The target is a DUF636 domain protein from Aspergillus, possibly one domain of it: MVVGGCFCGNIRVEYNGEPIISALCHCYDCRKLTGTLFTYSFVVHKADLKITGSPKEVAKRADSGNHIKNYFCSDCGTPIYGHKITPSGTPEEITILRAGISTILSF

The first baseline is this nanobody (VHH), with residues numbered sequentially along the chain: QVKLQQSGGGLVQPGGSLRLSCAASESFYYLNLLGWYRQAPGNQRELVATINSKDLTYYADSVKGRFTISRDNAKNTVYLQMNNLEPGDTAVYYCNLIDHRRPLDYTNYWGQGTQVTVSS

Predicted structure:
């Protein structure tokens, strides 16, 4: 169980279960998206992720050529989650949750 | 680059079983996510099951209790055991390996696809 949200409280996050993978990333996109020298992220299944509130989307083509969408709180700027877009234009089911927004970790 | 070679599949009657195999060209890494997807004609490719390096599994609701994903690290192989097959399981099945060293900008590796046909 992961529970958290943005700095201002307008976005809330709940993931039912254990994250699939926990991973660090030092790439420049992650550094710029979060304003830190690395990110710590939870890889999760979209089906088990609940988002309350309306995060704003930022789209970018990564250096790899992948189409990536990231979501953040438009009121306080907190990065929330992101996912890769398939060639057919739909989100991949695998979703990347920013672990630093969590306030409860029970798994 | 990781290469994924699939085997198994074929034609089976409703209620039957099949086992799909997918051999990777490299040993599994602790940041790899292994999975199976399927695509029926006219549909989007959909997730069927995943397994991580600690044997944490996920199944789509449509296959829970009938399908089992497993892996054999010594053989660099992931399996999908499909039991009590239904006509709705007819699709091309793809094995998948995701390398999460860059968690968001991850690389998908795909097998070549294996047809599974369930017909009465």

All structures, and every gain, loss or tie described here, are computed estimates, not laboratory measurements.

Problem: Gain, loss or no change in predicted binding from Y to F at position 58, in the binder's CDR2?

Solution: No change is predicted. The binder's Y58 rests against the target's H45, and F58 does the same while also reaching A47. Elsewhere, binder R102 loses its contact with target C25. The aromatic ring probably matters more here than the hydroxyl, which made no hydrogen bond in the model. The baseline keeps Y58.

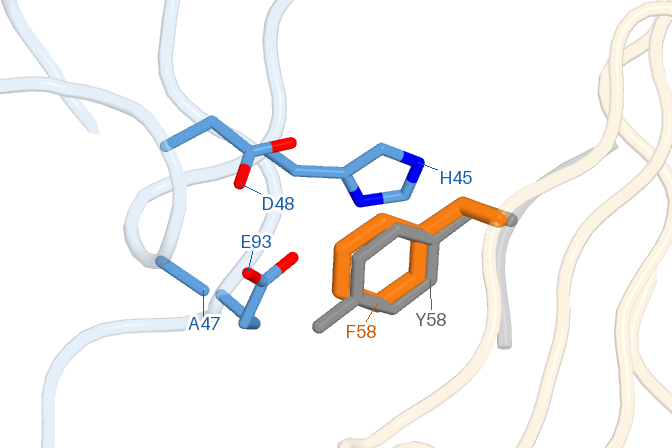
Y to F at position 58, with the old side chain gray, the new one orange and target residues H45, A47, D48 and E93 blue. Here and below, any dashes link polar atoms that lie close in one sampled model; only those that persist from model to model count as bonds in the text.

Problem: Is it correct to say that the design with L to S at position 33 (CDR1) and R to M at position 102 (CDR3) is predicted to outperform the baseline?

Solution: Incorrect; it is predicted to underperform. L33 sits against target I20 and I94, while S33 only grazes I20. At 102, the contact moves from target C25 to C27. Serine is small and polar, so it may cover this oily patch poorly, but the two mutations came together and their effects can't be separated. The baseline stands.

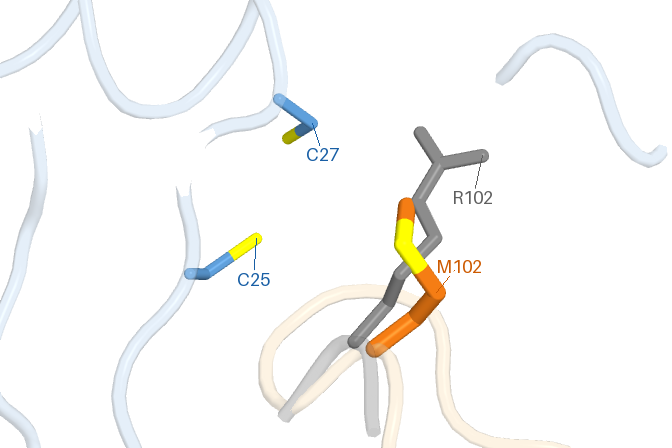
R to M at position 102, near target residues C25 and C27.

Problem: Sort R to T at position 101, in CDR3, into one of three bins: predicted stronger binder, weaker binder, or no change.

Solution: Stronger binder, by prediction. Both R101 and T101 only skim target L24, so the local contacts don't explain the gain. The one new interaction is distant: the binder's framework residue Q44 now hydrogen-bonds to target T90. T101 joins the baseline.

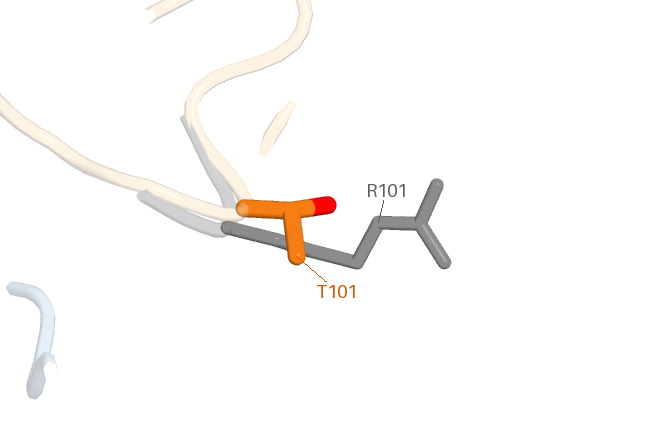
R to T at position 101, with no target residue close enough to be drawn.

Problem: Gain, loss or no change in predicted binding from Y to D at position 30 (CDR1) together with I to G at position 98 (CDR3)?

Solution: A gain is predicted. Yet the contacts hardly account for it: residue 30 grazes target I21 before and after, I98's slight touch on target I94 disappears, and the backbone of binder Y106 loses a hydrogen bond to target N66. Which mutation helps is unknown. Both enter the baseline.

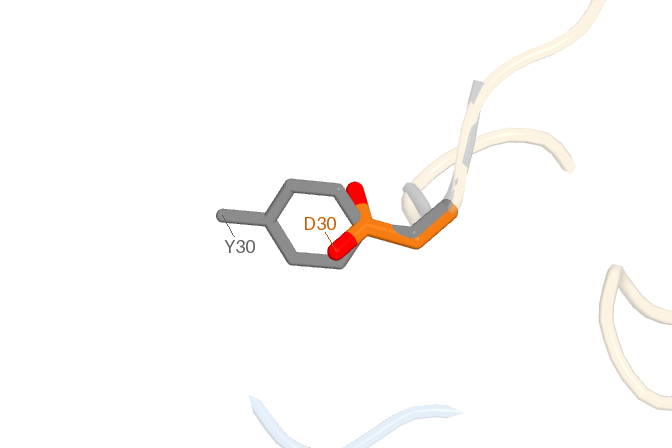
Y to D at position 30, with no target residue close enough to be drawn.

Problem: Is it correct to say that the design with L to F at position 33 (CDR1) and L to N at position 56 (CDR2) is predicted to outperform the baseline?

Solution: Incorrect; it is predicted to underperform by a wide margin. F33 keeps L33's contacts with target I20 and I94 and adds I21. N56 trades L56's packing against target E18 for a hydrogen bond to it, and binder Y58 loses target A47. The larger ring at 33 may fit poorly, but this pair can't show which mutation does the harm. The baseline is unchanged.

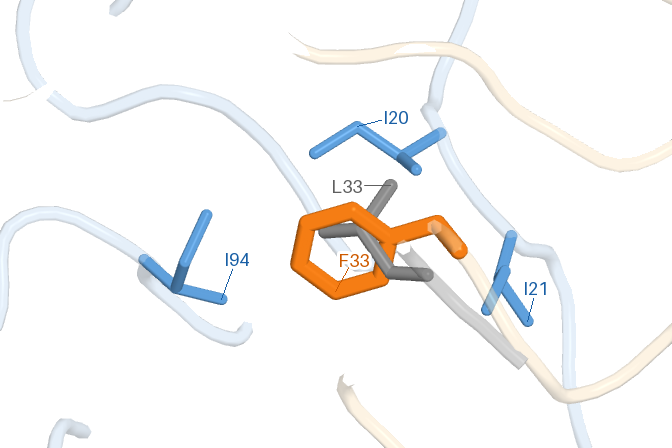
L to F at position 33, near target residues I20, I21 and I94.

Problem: Sort P to T at position 103, in CDR3, into one of three bins: predicted stronger binder, weaker binder, or no change.

Solution: Weaker binder, with a large predicted loss. T103 keeps P103's target contacts, A23, C25 and S41, and adds I96. Other binder residues shift: N32 gains I21 and N108 a hydrogen bond to K84, while Y58 loses A47 and Y106 loses I94. Threonine's extra polarity may suit this spot less, though the contacts don't explain so large a drop. P103 stays in the baseline.

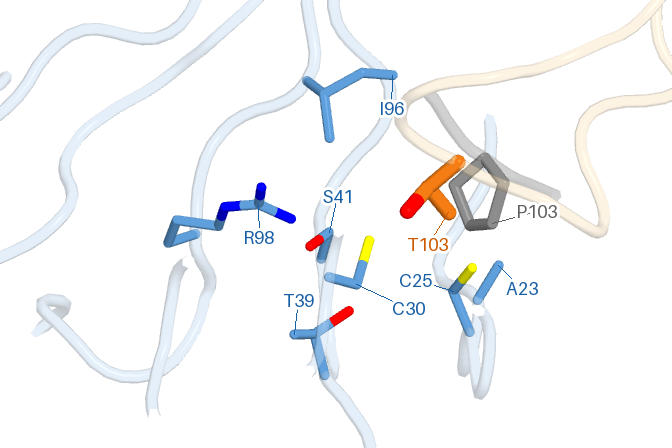
P to T at position 103, among target residues A23, C25, C30, T39, S41, I96 and R98.

Problem: Gain, loss or no change in predicted binding from P to R at position 103?

Solution: A large loss is predicted. R103 still touches target A23 and C25, swaps S41 for I96, and hydrogen-bonds to the backbone of L24. Meanwhile binder Y58 loses target A47 and R102 loses C25. A long, charged side chain is probably a poor replacement for compact proline beside these mostly nonpolar residues. The baseline holds.

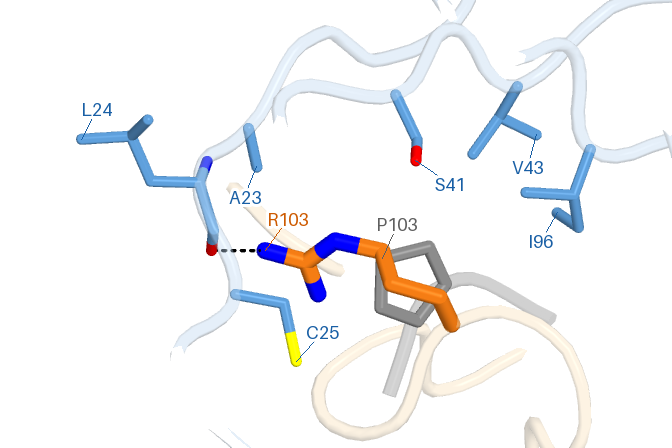
P to R at position 103, among target residues A23, L24, C25, S41, V43 and I96.

Problem: Is it correct to say that the design with Y to H at position 58, in CDR2, is predicted to outperform the baseline?

Solution: Incorrect; it is predicted to fall far short. In the baseline, Y58 lies against target H45 and A47. H58 keeps H45 and gains hydrogen bonds to H45 and D48, but gives up A47. Binder Y106 also loses target I94, despite a new backbone hydrogen bond to N66, and binder N32 and L47 pick up I21 and H45. Histidine's smaller, more polar ring may be a worse match than tyrosine's. Y58 remains.

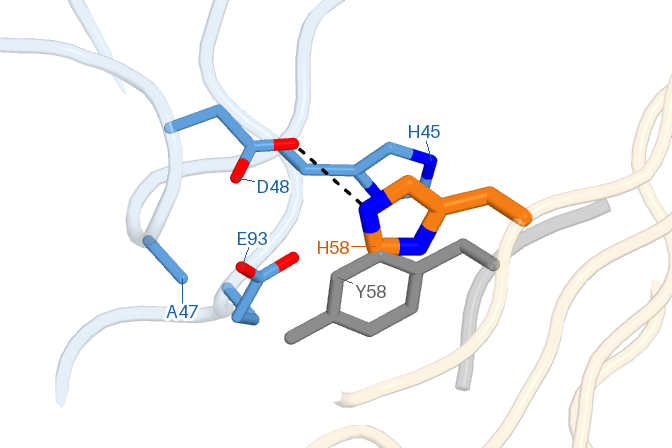
Y to H at position 58, near target residues H45, A47, D48 and E93.

Problem: Sort Y to G at position 106, in CDR3, into one of three bins: predicted stronger binder, weaker binder, or no change.

Solution: Weaker binder, with a large predicted loss. Y106 covers target K84, E92, I94 and I96, hydrogen-bonds to E92, and makes a backbone hydrogen bond to K84. G106 keeps only a backbone hydrogen bond, now to N66. Glycine has no side chain to replace the ring, which likely accounts for the drop. The baseline keeps Y106.

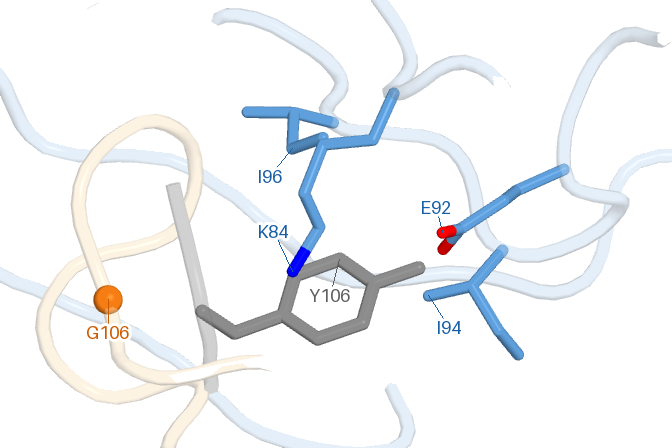
Y to G at position 106, near target residues K84, E92, I94 and I96.

Problem: Gain, loss or no change in predicted binding from Y to R at position 58?

Solution: A large loss is predicted. R58 forms a salt bridge with target D48 and still lies against H45, but A47 is lost. Binder N32, L47 and H100 gain target I21, H45 and I94, while Y106 loses I94. The new charge pair apparently doesn't make up for the missing aromatic ring. The baseline is kept.

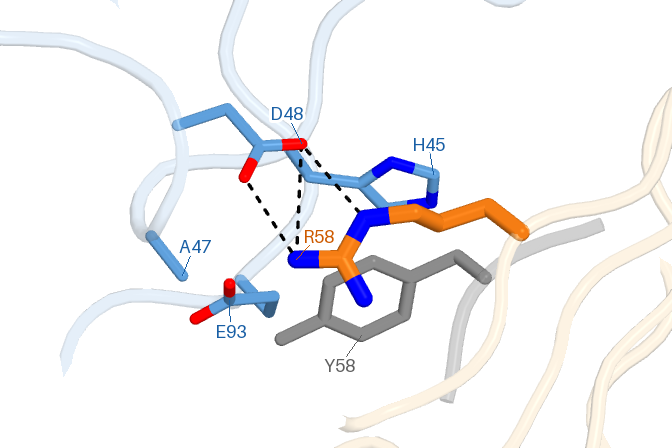
Y to R at position 58, near target residues H45, A47, D48 and E93.

Problem: Is it correct to say that the design with R to I at position 102 and L to E at position 104, both in CDR3, is predicted to outperform the baseline?

Solution: Incorrect; it is predicted to do far worse. R102 sits against target C25 and C27, which I102 only grazes. L104 touches I96; E104 keeps that, adds I68 and G82, hydrogen-bonds to N70 and forms a salt bridge with R98. Isoleucine's shorter side chain may explain the weaker touch at 102, but the loss can't be assigned to either mutation. Neither is adopted.

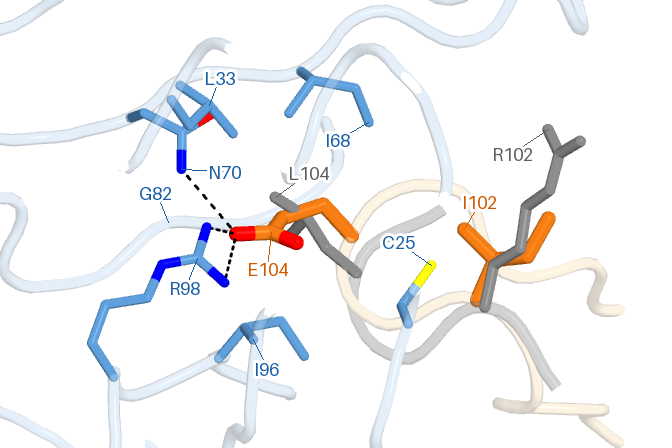
R to I at position 102 and L to E at position 104, near target residues C25, L33, I68, N70, G82, I96 and R98.

Problem: Sort Y to E at position 106 into one of three bins: predicted stronger binder, weaker binder, or no change.

Solution: Weaker binder, again by a large predicted margin. E106 keeps the backbone hydrogen bond to target K84 and the packing there, but loses E92, I94 and I96. Binder L56, Y58 and N108 also lose their respective contacts with E18, A47 and E92. Glutamate brings a negative charge near the target's own E92, which probably repels it. Y106 stays.

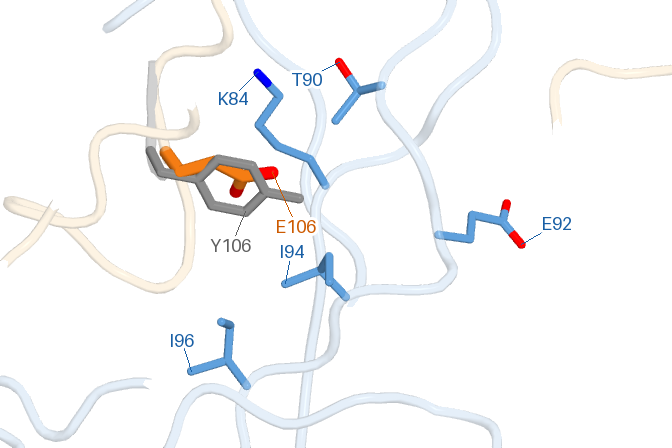
Y to E at position 106, near target residues K84, T90, E92, I94 and I96.

Problem: Gain, loss or no change in predicted binding from N to E at position 32 (CDR1) together with P to Q at position 103 (CDR3)?

Solution: A loss is predicted. Residue 32 grazes target I21 either way. Q103 keeps C25 and S41, and hydrogen-bonds to the backbone of A23 and to T39, S41 and R98, but no longer packs against A23; binder R102 loses C25. Glutamine's added polarity may not repay what proline offered, though the pairing leaves this unsettled. The baseline stands.

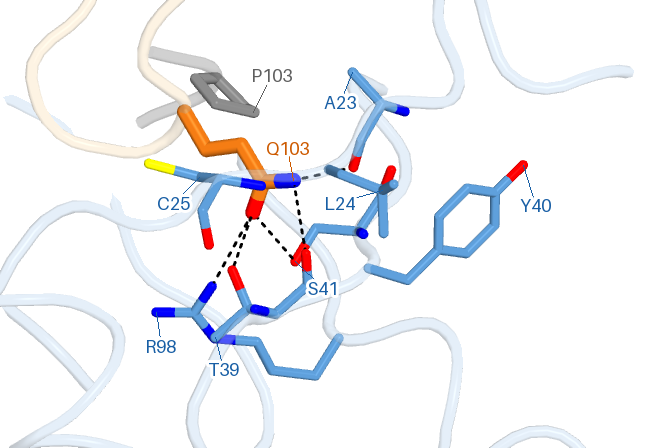
P to Q at position 103, among target residues A23, L24, C25, T39, Y40, S41 and R98.

Problem: Is it correct to say that the design with L to F at position 104, in CDR3, is predicted to outperform the baseline?

Solution: Incorrect; it is predicted to underperform. L104 touches target I96, and F104 touches I68, N70, G82 and R98 as well. More contacts accompany a worse result, so the list doesn't explain it; the bulkier ring may simply fit less well. L104 is retained.

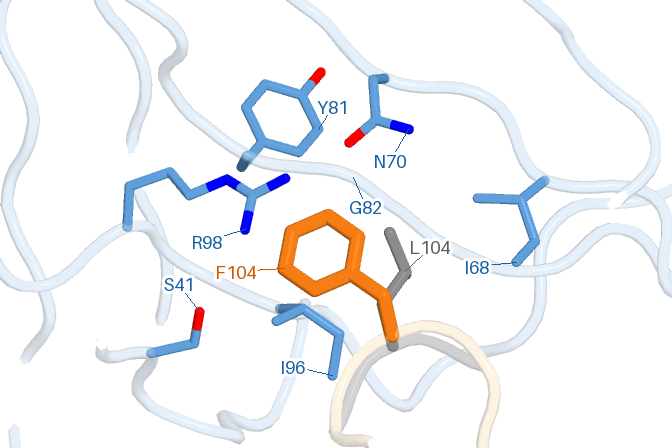
L to F at position 104, among target residues S41, I68, N70, Y81, G82, I96 and R98.

Problem: Sort H to F at position 100, in CDR3, into one of three bins: predicted stronger binder, weaker binder, or no change.

Solution: Stronger binder, by prediction. H100 sits against target I21 and V43; F100 holds both and adds I94 and I96. All four are nonpolar, so a fully nonpolar aromatic ring likely suits them better than histidine. F100 joins the baseline.

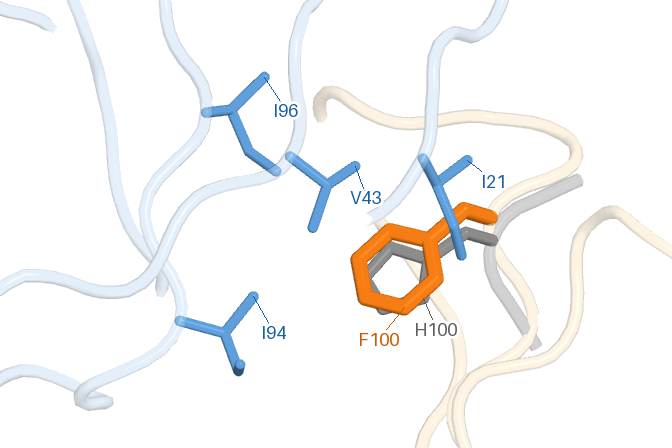
H to F at position 100, near target residues I21, V43, I94 and I96.

Problem: Gain, loss or no change in predicted binding from L to F at position 33, in CDR1, made alone?

Solution: A large loss is predicted. F33 keeps target I20 and I94 and adds H45, so missing contacts are not the reason. The ring is probably too large for this spot. L33 stays in the baseline.

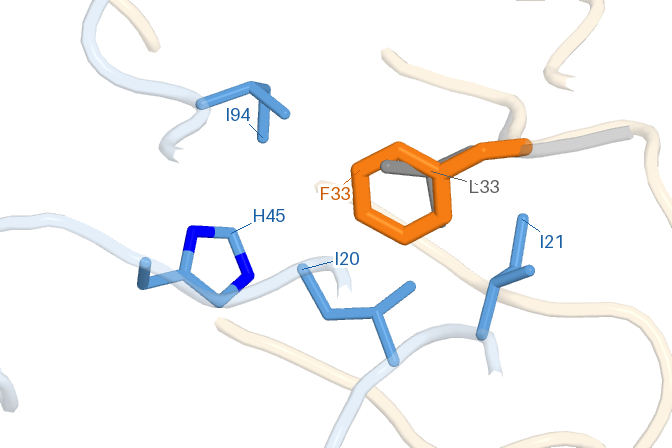
L to F at position 33, near target residues I20, I21, H45 and I94.

Problem: Is it correct to say that the design with N to K at position 52, in CDR2, is predicted to outperform the baseline?

Solution: Incorrect; predicted performance is on par. N52 hydrogen-bonds to the backbone of target I20 and packs against it. K52 loses that bond but keeps the packing and adds I21, while binder L33 loses I94. Lysine's longer side chain may offset the lost bond through its added contact. The baseline keeps N52.

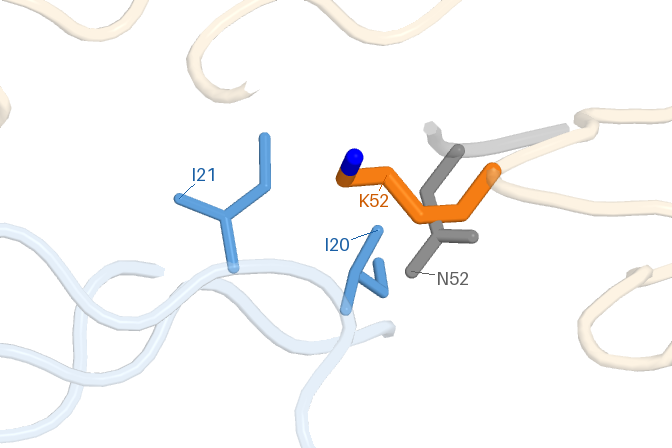
N to K at position 52, near target residues I20 and I21.

Problem: Sort L to E at position 104, made alone, into one of three bins: predicted stronger binder, weaker binder, or no change.

Solution: No change is predicted. In the current baseline, L104 lies against target D29, C30 and L33. E104 keeps C30 and L33, hydrogen-bonds to S41 and forms a salt bridge with R98, while binder D105 gains I68. The opposite charge of R98 may compensate for the lost nonpolar side chain. L104 remains.

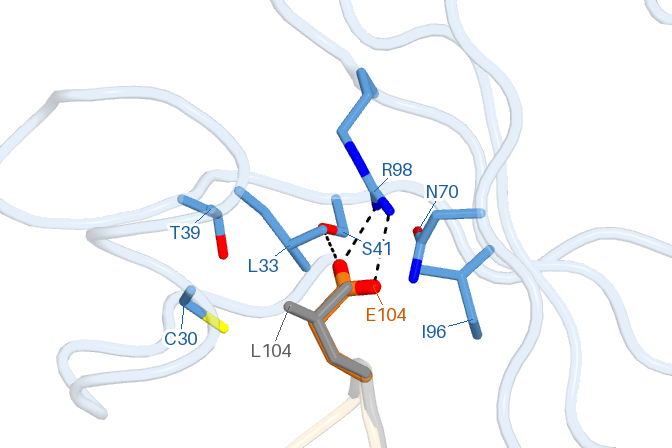
L to E at position 104, among target residues C30, L33, T39, S41, N70, I96 and R98.

Problem: Gain, loss or no change in predicted binding from Y to Q at position 58 (CDR2) together with L to Y at position 104 (CDR3)?

Solution: A loss is predicted. Q58 hydrogen-bonds to target Y15 and H45 and stays against H45, but loses A47. Y104 keeps C30 and L33, drops D29, and adds T39 and I96. Binder L47, P103 and D105 gain H45, I96 and I68. The missing aromatic ring at 58 may contribute, but the two effects can't be separated. The baseline is unchanged.

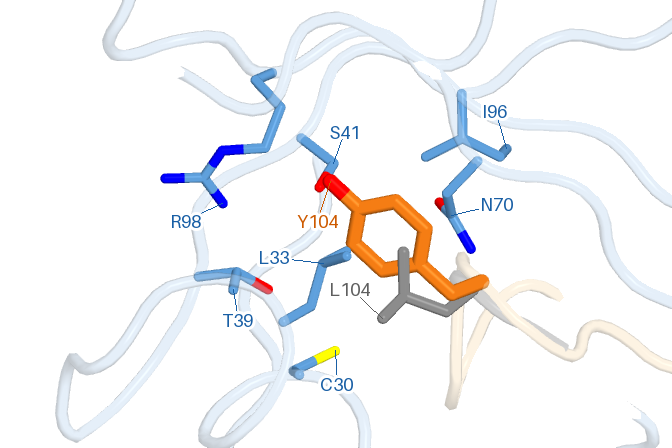
L to Y at position 104, among target residues C30, L33, T39, S41, N70, I96 and R98.

The overall best is the baseline carrying Y30D, I98G, H100F and R101T, predicted to be far better than the starting nanobody: QVKLQQSGGGLVQPGGSLRLSCAASESFYDLNLLGWYRQAPGNQRELVATINSKDLTYYADSVKGRFTISRDNAKNTVYLQMNNLEPGDTAVYYCNLGDFTRPLDYTNYWGQGTQVTVSS

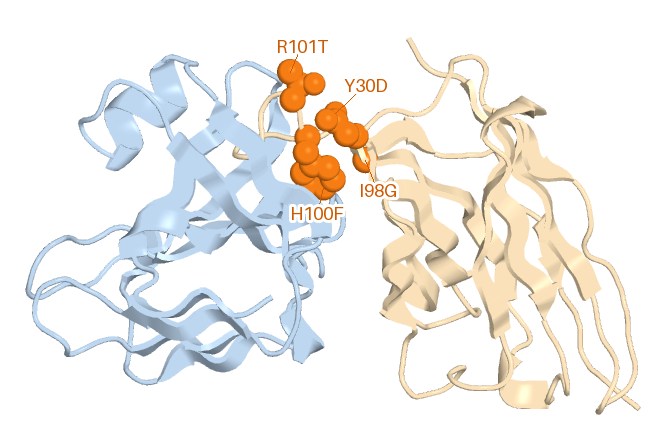
The whole final complex, target pale blue and binder pale orange, with the side chains that differ from the start as orange spheres.

What does this target want from a binder? The predictions favor an aromatic ring at 58, beside H45 and A47: phenylalanine ties with tyrosine, while histidine and arginine fall far behind despite new polar bonds. They favor tyrosine at 106, where glycine and glutamate both lose heavily around K84, E92, I94 and I96. A nonpolar ring at 100 suits I21, V43, I94 and I96. Leucine suits 33, against I20 and I94; phenylalanine is too much there, and serine did poorly only in a pair.

Proline is the best choice tried at 103. Threonine and arginine are costly there, and glutamine lost only alongside another mutation. Position 104 accepts leucine or, in the final background, glutamate near R98, while phenylalanine does worse; tyrosine was tried only in a pair. Position 52 tolerates asparagine or lysine. The gains from T101 and from the D30 and G98 pair are worth keeping, but their contacts don't explain them. Above all, avoid trading a well-fitted side chain for extra hydrogen bonds or contacts alone: in these predictions, a longer contact list often accompanies a weaker design.